# Tuning an antibody Fv against a DUF3888 protein

The target was a DUF3888 domain-containing protein from Bacillaceae.

Target sequence: MKMGKKDVIEEKLLRFAAPNLYQKMVDVFSSYNIHSYDIYATVVKQEKGYDLTLRFSQSFSQSVTAFVSFEQAKNPDEEVTSFLKETAEKCKNQLISDYYKMIKL

Starting Fv, numbered sequentially along each chain: VH: EVQLVESGGGLVKPGGSLRLSCAASGFTFSKYDMHWVRQTPEKRLEWVATISDDGDDTYFPDSVKGRFTISRDNAKNSLYLQMNSLRAEDTAVYYCAREAPRTVRDPGRALDVWGQGTTVTVSS VL: DIVMTQTPLSLSVTPGQPASISCKSSQRLQYTTAKAYFNWYLQKPGQSPQLLIYYVSNRASGVPDRFSGSGSGTDFTLKISRVEAEDVGVYYCMQMLQNPYTFGGGTKVEIK

The predicted pose of the binder on its target:
Amino acid sequence: MKMGKKDVIEEKLLRFAAPNLYQKMVDVFSSYNIHSYDIYATVVKQEKGYDLTLRFSQSFSQSVTAFVSFEQAKNPDEEVTSFLKETAEKCKNQLISDYYKMIKL
Amino acid sequence: EVQLVESGGGLVKPGGSLRLSCAASGFTFSKYDMHWVRQTPEKRLEWVATISDDGDDTYFPDSVKGRFTISRDNAKNSLYLQMNSLRAEDTAVYYCAREAPRTVRDPGRALDVWGQGTTVTVSS
Amino acid sequence: DIVMTQTPLSLSVTPGQPASISCKSSQRLQYTTAKAYFNWYLQKPGQSPQLLIYYVSNRASGVPDRFSGSGSGTDFTLKISRVEAEDVGVYYCMQMLQNPYTFGGGTKVEIK
């Protein structure tokens, strides 16, 4: 019988906790010309999967969250891929906005 | 139509035992985590047990741990609560409740369907 | 255990007027900037509880848009923009972040 206590309060880097999901994220974001250093990805382990947080924009001030099952983390499916594509689009738009502010036209 | 129907409530003396059943219909029972939640005479809601969709994991608050056991039979679409060493404070209406599966875009946890409840009275 | 404290304990509302119910948790219900595992339930007279709002602000299926939820950290609010006769009952908040999952004490809503 699995214990009901929380042992998942620690936020961990996605790259170490779920490397296949991390690689899927990198692959999807690269198709949007977004480097891995523009995204700070972390997880909190839950009973059936991960609470995923992706942070981006200046000082990683923007974030999105999702739940990813252990199976999806191991073998990312279309549900995960669709979420990553939407996030990449949001991130791309925000990075463009941040760049515009920086160069002050 | 999604339904949960509890049964097995009744009057029992302190120290006694009782087994509750919950019959599920209208959905794929084996894909859902299931819970028991009770409502005291003072109308407080208390979570009392959880069982995972495959039956492999169970969870209890300290107030009932060691006295209550939760089980399921996915072939019969049935959820059970075995209550032993009953106390007066276990008097309540007992509900079974279904937990909606989490998805990528819908990551919250919730008890989305509740049964009508079955009354357990523990009294001398 | 996470204690969920609701205020007010009861409120009496003129039909068509707004209502607001507060729920405060004894500790934060989220690890990050993600939304909390926080829900609202309504128990109408003579009925079992029904899910109203989950994940802080998501309306359950069939719930009218006059119901809205908000909040973060330890402070959460349910608002009813225009109370109707069918909204009478007891409202409960709930956290599902950690064992034991816990409910608020309830807020009874009545029509004046």

All structures and binding effects described here were computed predictions, plausible perhaps, but never measured.

## Light-chain CDR1 and CDR3

The predicted effect of changing light-chain threonine 33 to alanine was neutral. Threonine had only grazed target Ser63, and alanine lay just as loosely near target Thr53, Arg55 and Ser63. Although light-chain Leu97 and Tyr101 picked up contacts, the starting Fv remained the working design.

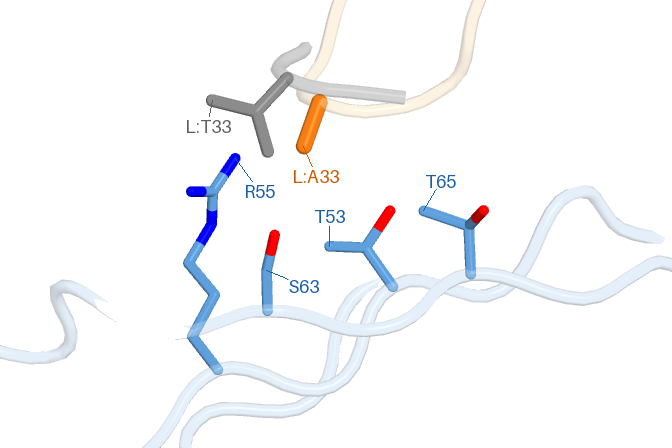
Light-chain threonine 33 to alanine, with the old side chain gray, the new one orange, and target Thr53, Arg55, Ser63 and Thr65 blue. Only one of the repeated predictions is pictured each time, with dashes for its possible hydrogen bonds; the text goes by what most predictions agree on, which may be fewer bonds.

Light-chain glutamine 98 to aspartate was assessed next, and the modelled mutant performed like the working design. Glutamine had brushed target Lys6, while aspartate brushed target Lys5 without forming a salt bridge. A nearby opposite charge was apparently not enough, and the mutation was set aside.

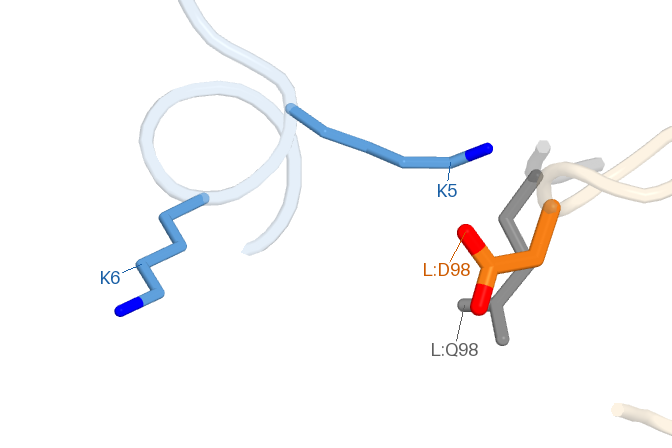
Light-chain glutamine 98 to aspartate, with target Lys5 and Lys6.

## The CDR3 loops

Heavy-chain valine 104 to lysine was predicted to reduce affinity sharply. Valine had made a backbone-to-backbone hydrogen bond with target Phe67 and nestled against target Glu79 and Phe83. The mutant could not be placed reliably on the target and was dropped. A long, charged side chain probably suited this partly aromatic site poorly, even with a glutamate close by.

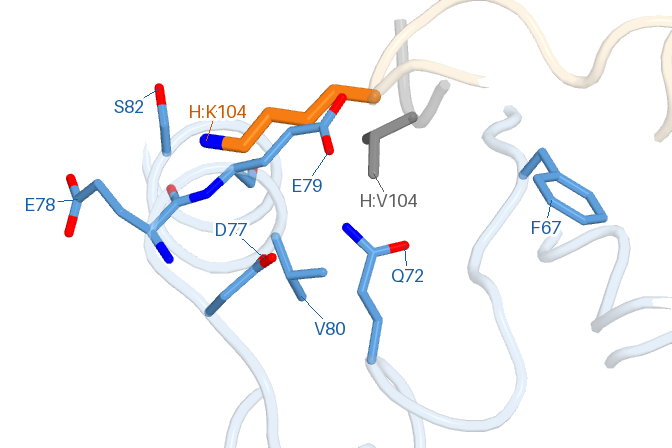
Heavy-chain valine 104 to lysine, laid onto the working design's pose, with target residues including Phe67, Gln72, Glu79 and Val80.

With light-chain asparagine 99 changed to arginine, binding was expected to improve. Asparagine had rested against target Gly4, whereas arginine formed a salt bridge with target Glu47. Its reach and positive charge likely explained the gain, which came even though heavy-chain Arg105 lost its packing against target Ser82. This mutant became the working design.

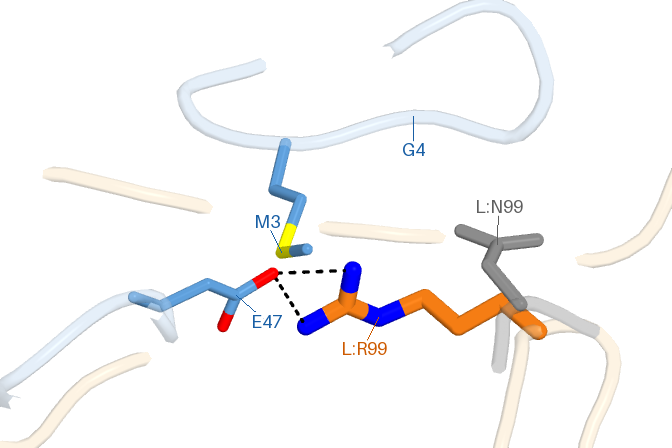
Light-chain asparagine 99 to arginine, with target Met3, Gly4 and Glu47.

## The light chain along the target's strands

Carrying light-chain tyrosine 55 to histidine, the Fv was predicted to bind worse than the working design. Tyrosine had skimmed target Thr65, and histidine found no lasting partner. Heavy-chain contacts also rearranged: Asp54 replaced Asp33 in a salt bridge to target Lys48, Arg102 lost its bridge to target Asp51, and Pro107 came away from target Phe67. Those indirect losses may have outweighed the contacts gained, and tyrosine stayed.

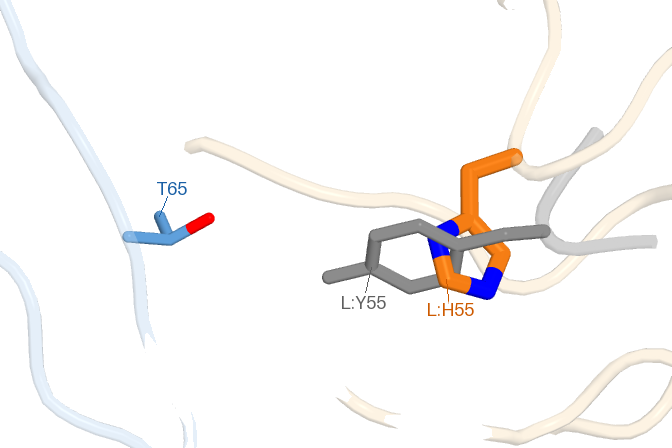
Light-chain tyrosine 55 to histidine, with target Thr65.

Light-chain threonine 33 to alanine was tried again, now alongside light-chain Arg99, and its computed effect on binding was neutral. A faint contact with target Arg55 became faint contacts with target Thr53, Arg55, Ser63 and Thr65. No firm interaction was made or broken, and the working design was unchanged.

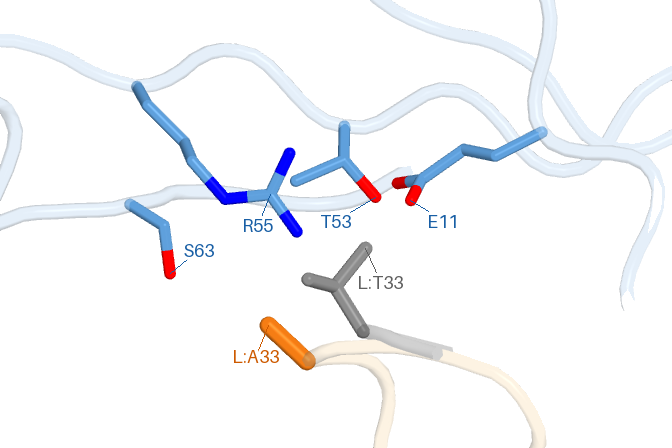
Light-chain threonine 33 to alanine, with target Glu11, Thr53, Arg55 and Ser63.

Three light-chain mutations were assessed together: threonine 33 to alanine, tyrosine 37 to phenylalanine and phenylalanine 38 to leucine. In the prediction, this mutant outperformed the working design and replaced it. Light-chain Ala33 only grazed target Thr53, Phe37 lacked the hydroxyl that had hydrogen-bonded to target Asp51, and position 38 had no stable target contact before or after. Heavy-chain Val104 also lost a backbone hydrogen bond to target Glu79. The contacts did not explain the gain, and no single mutation could be credited.

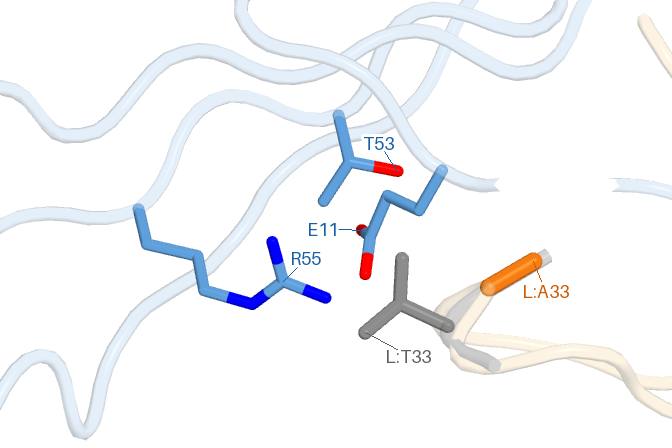
Light-chain threonine 33 to alanine in the triple mutant, with target Glu11, Thr53 and Arg55.

## Around target Glu11 and Arg55

In the modelled complex, light-chain threonine 32 to glutamate was an affinity-neutral change. Threonine had leaned on target Glu11 and hydrogen-bonded to it, while glutamate made only glancing contact with target Glu11 and Arg55. The exchange suggested that this hydrogen bond was dispensable, but glutamate was not adopted.

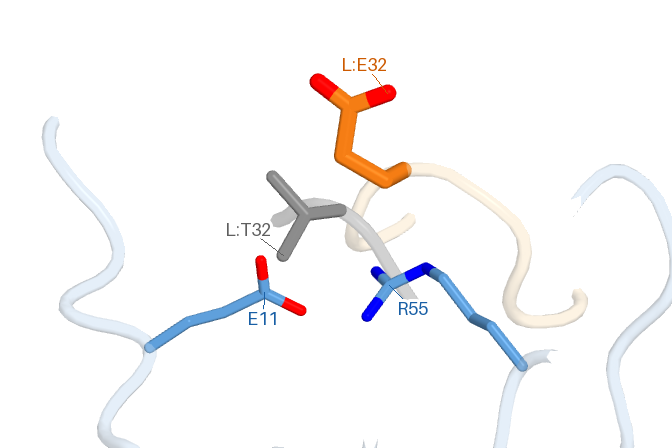
Light-chain threonine 32 to glutamate, with target Glu11 and Arg55.

With light-chain threonine 32 to isoleucine, glutamine 98 to valine and arginine 99 to asparagine combined, binding was expected to be severely compromised. No trustworthy arrangement of the complex emerged, so new contacts could not be read. Removing the arginine that paired with target Glu47 was a plausible contributor, though the two new hydrophobic side chains could also have mattered. None of the three was kept.

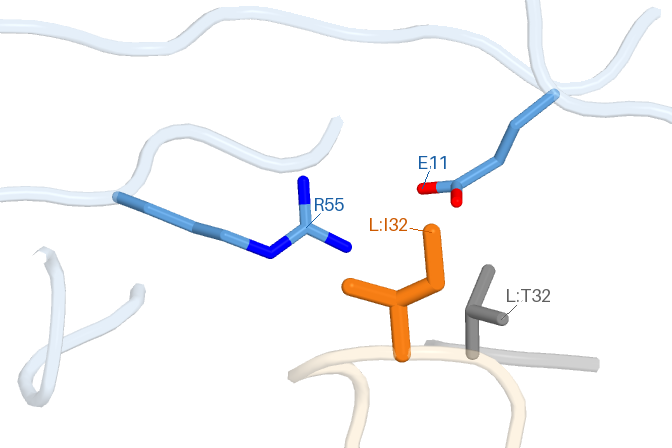
Light-chain threonine 32 to isoleucine, with target Glu11 and Arg55.

Carrying heavy-chain threonine 103 to isoleucine, light-chain threonine 32 to glutamine and light-chain tyrosine 55 to threonine, the Fv was predicted to bind far worse. Heavy-chain position 103 kept its slight contact with target Phe67 and Glu79, but light-chain Gln32 lacked the hydrogen bond to target Glu11, and light-chain Thr55 fell out of touch with target Thr65. The Fv shifted, and heavy-chain Pro107 left target Ala66. The mutant was discarded. Both replacements of light-chain Tyr55 had coincided with lost heavy-chain Pro107 packing, hinting that the tyrosine helped position heavy-chain CDR3.

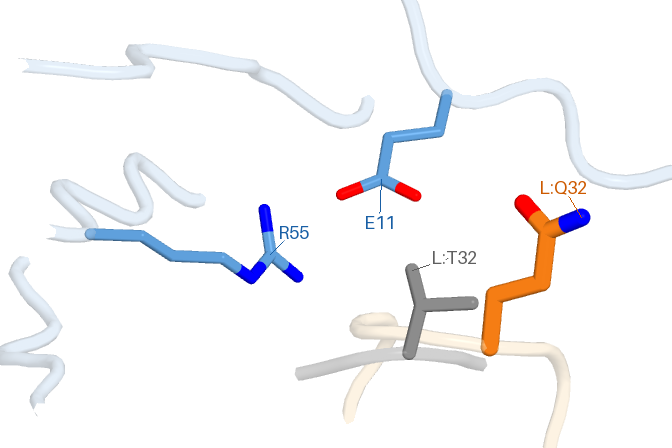
Light-chain threonine 32 to glutamine, with target Glu11 and Arg55.

The effect of light-chain threonine 32 to glycine on predicted binding was neutral. Glycine gave up the hydrogen bond and packing with target Glu11, staying only loosely near it and target Arg55. Threonine was retained, but the tolerance of both glutamate and glycine suggested that this side chain contributed little.

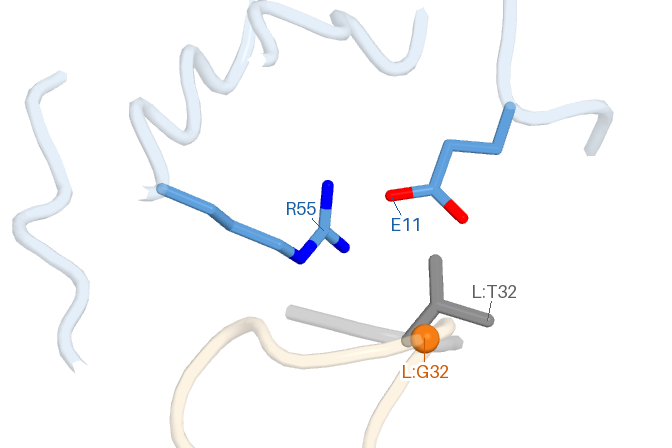
Light-chain threonine 32 to glycine, with target Glu11 and Arg55.

## Around target Phe67 and Asp51

Heavy-chain threonine 103 to tyrosine, heavy-chain valine 104 to asparagine and light-chain phenylalanine 37 to histidine were assessed together, and the modelled mutant underperformed the working design. Heavy-chain Tyr103 merely brushed target Phe67. Heavy-chain Asn104 hydrogen-bonded to target Gln72 and the backbones of target Phe67 and Val80, and still lay against target Phe83, but valine's backbone-to-backbone bond was gone. Light-chain His37 gained a hydrogen bond to target Asp51. Polar groups must shed water to enter an interface, so the new bonds may not have repaid that cost. The mutant was not kept.

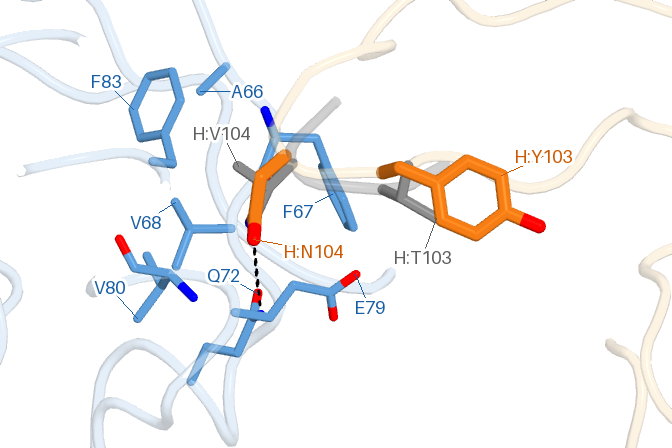
Heavy-chain valine 104 to asparagine and threonine 103 to tyrosine, with target residues including Phe67, Gln72, Val80 and Phe83.

Heavy-chain arginine 102 to lysine was computed to be a strongly affinity-reducing change. Arginine had both formed a salt bridge with target Asp51 and lain against target Phe67, whereas the mutant had no dependable placement. Lysine preserved the charge, so arginine's longer reach and flat guanidinium group were probably what the site required. Arginine stayed.

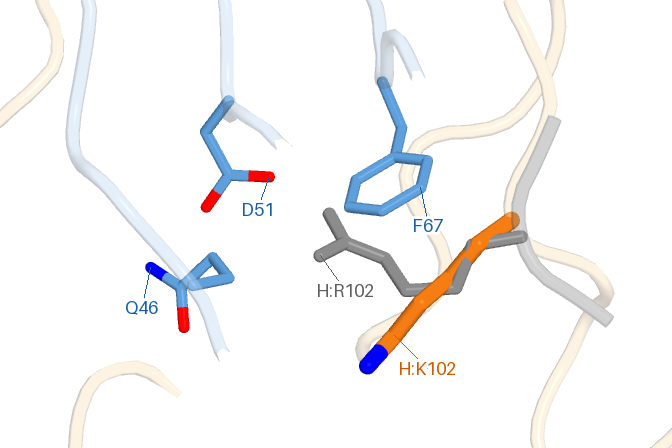
Heavy-chain arginine 102 to lysine, with target Gln46, Asp51 and Phe67.

## Around target Gln46 and Glu47

With light-chain alanine 34 to glycine, phenylalanine 37 to tyrosine and arginine 99 to asparagine, binding was expected to be much weaker. Light-chain Gly34 grazed target Thr65 as alanine had, and light-chain Tyr37 regained its hydrogen bond to target Asp51. Light-chain Asn99 could not hold the salt bridge to target Glu47, which paired with heavy-chain Arg109 instead. The mutant was rejected. Both reversions to light-chain Asn99 had fared badly, supporting a role for the arginine, although neither isolated it.

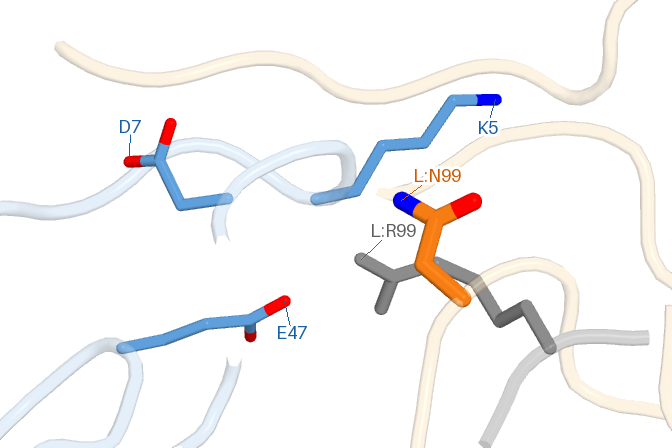
Light-chain arginine 99 to asparagine, with target Lys5, Asp7 and Glu47.

Carrying heavy-chain alanine 100 to lysine, the Fv was predicted to bind better and became the working design. Neither residue made a persistent contact with the target, but heavy-chain Arg109 gained a hydrogen bond to target Gln46. The benefit was presumably indirect, perhaps through the shape of heavy-chain CDR3.

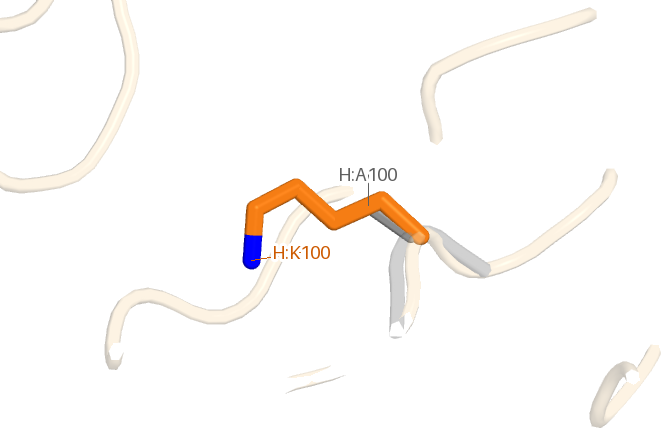
Heavy-chain alanine 100 to lysine, with no target residue close enough to be drawn.

## The CDR1 loops

The combined effect of heavy-chain lysine 31 to aspartate, light-chain threonine 32 to proline and light-chain alanine 33 to threonine was predicted to be neutral. Heavy-chain position 31 engaged the target in neither form. Light-chain Pro32 lost threonine's hydrogen bonds to target Glu11 and Arg55, while light-chain Thr33 bonded to target Glu11 and settled against target Thr53 and Arg55. Gains and losses may have balanced, and the working design stood.

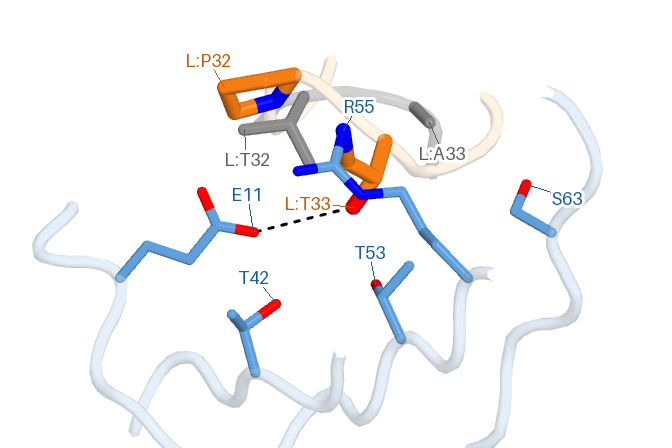
Light-chain alanine 33 to threonine and threonine 32 to proline, with target residues including Glu11, Thr53 and Arg55.

## The whole interface

The best design carried heavy-chain alanine 100 to lysine and four light-chain mutations: threonine 33 to alanine, tyrosine 37 to phenylalanine, phenylalanine 38 to leucine and asparagine 99 to arginine. It was predicted to bind far better than the starting Fv, with a confidently modelled interface.

Final sequence: VH: EVQLVESGGGLVKPGGSLRLSCAASGFTFSKYDMHWVRQTPEKRLEWVATISDDGDDTYFPDSVKGRFTISRDNAKNSLYLQMNSLRAEDTAVYYCAREKPRTVRDPGRALDVWGQGTTVTVSS VL: DIVMTQTPLSLSVTPGQPASISCKSSQRLQYTAAKAFLNWYLQKPGQSPQLLIYYVSNRASGVPDRFSGSGSGTDFTLKISRVEAEDVGVYYCMQMLQRPYTFGGGTKVEIK

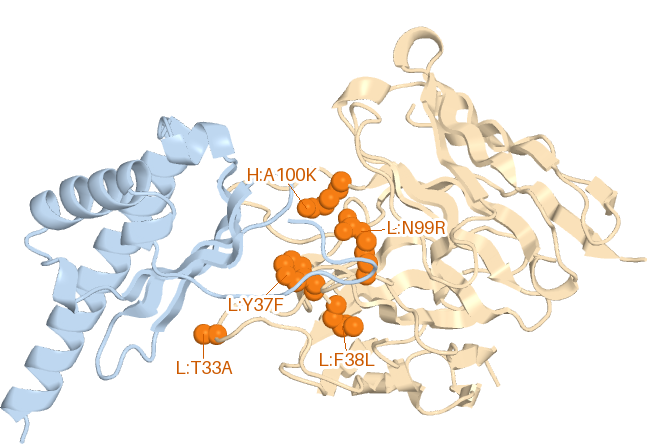
The final complex, with the target pale blue, the Fv pale orange and the side chains that differ from the start as orange spheres.

The predictions favored an interface centered on heavy-chain CDR3, with arginine at 102 to meet target Asp51 and Phe67, and a compact, nonpolar valine at 104, paired with the backbone of target Phe67 and resting against target Phe83. Several heavy-chain contacts were never tested by mutation: Arg105 with target Glu86, Pro107 with target Ala66 and Phe67, and Asp33 and Asp53 with target Lys48.

Around that core, the predictions favored light-chain arginine at 99 opposite target Glu47, light-chain tyrosine at 55 beside target Thr65, heavy-chain lysine at 100, and light-chain Ala33, Phe37 and Leu38 as a set. The single mutations tried at light-chain 32, 33 and 98 made little difference. The predictions argued against lysine at heavy-chain 102 or 104, against replacing light-chain Tyr55 or Arg99, and against assuming that extra hydrogen bonds alone would improve a design.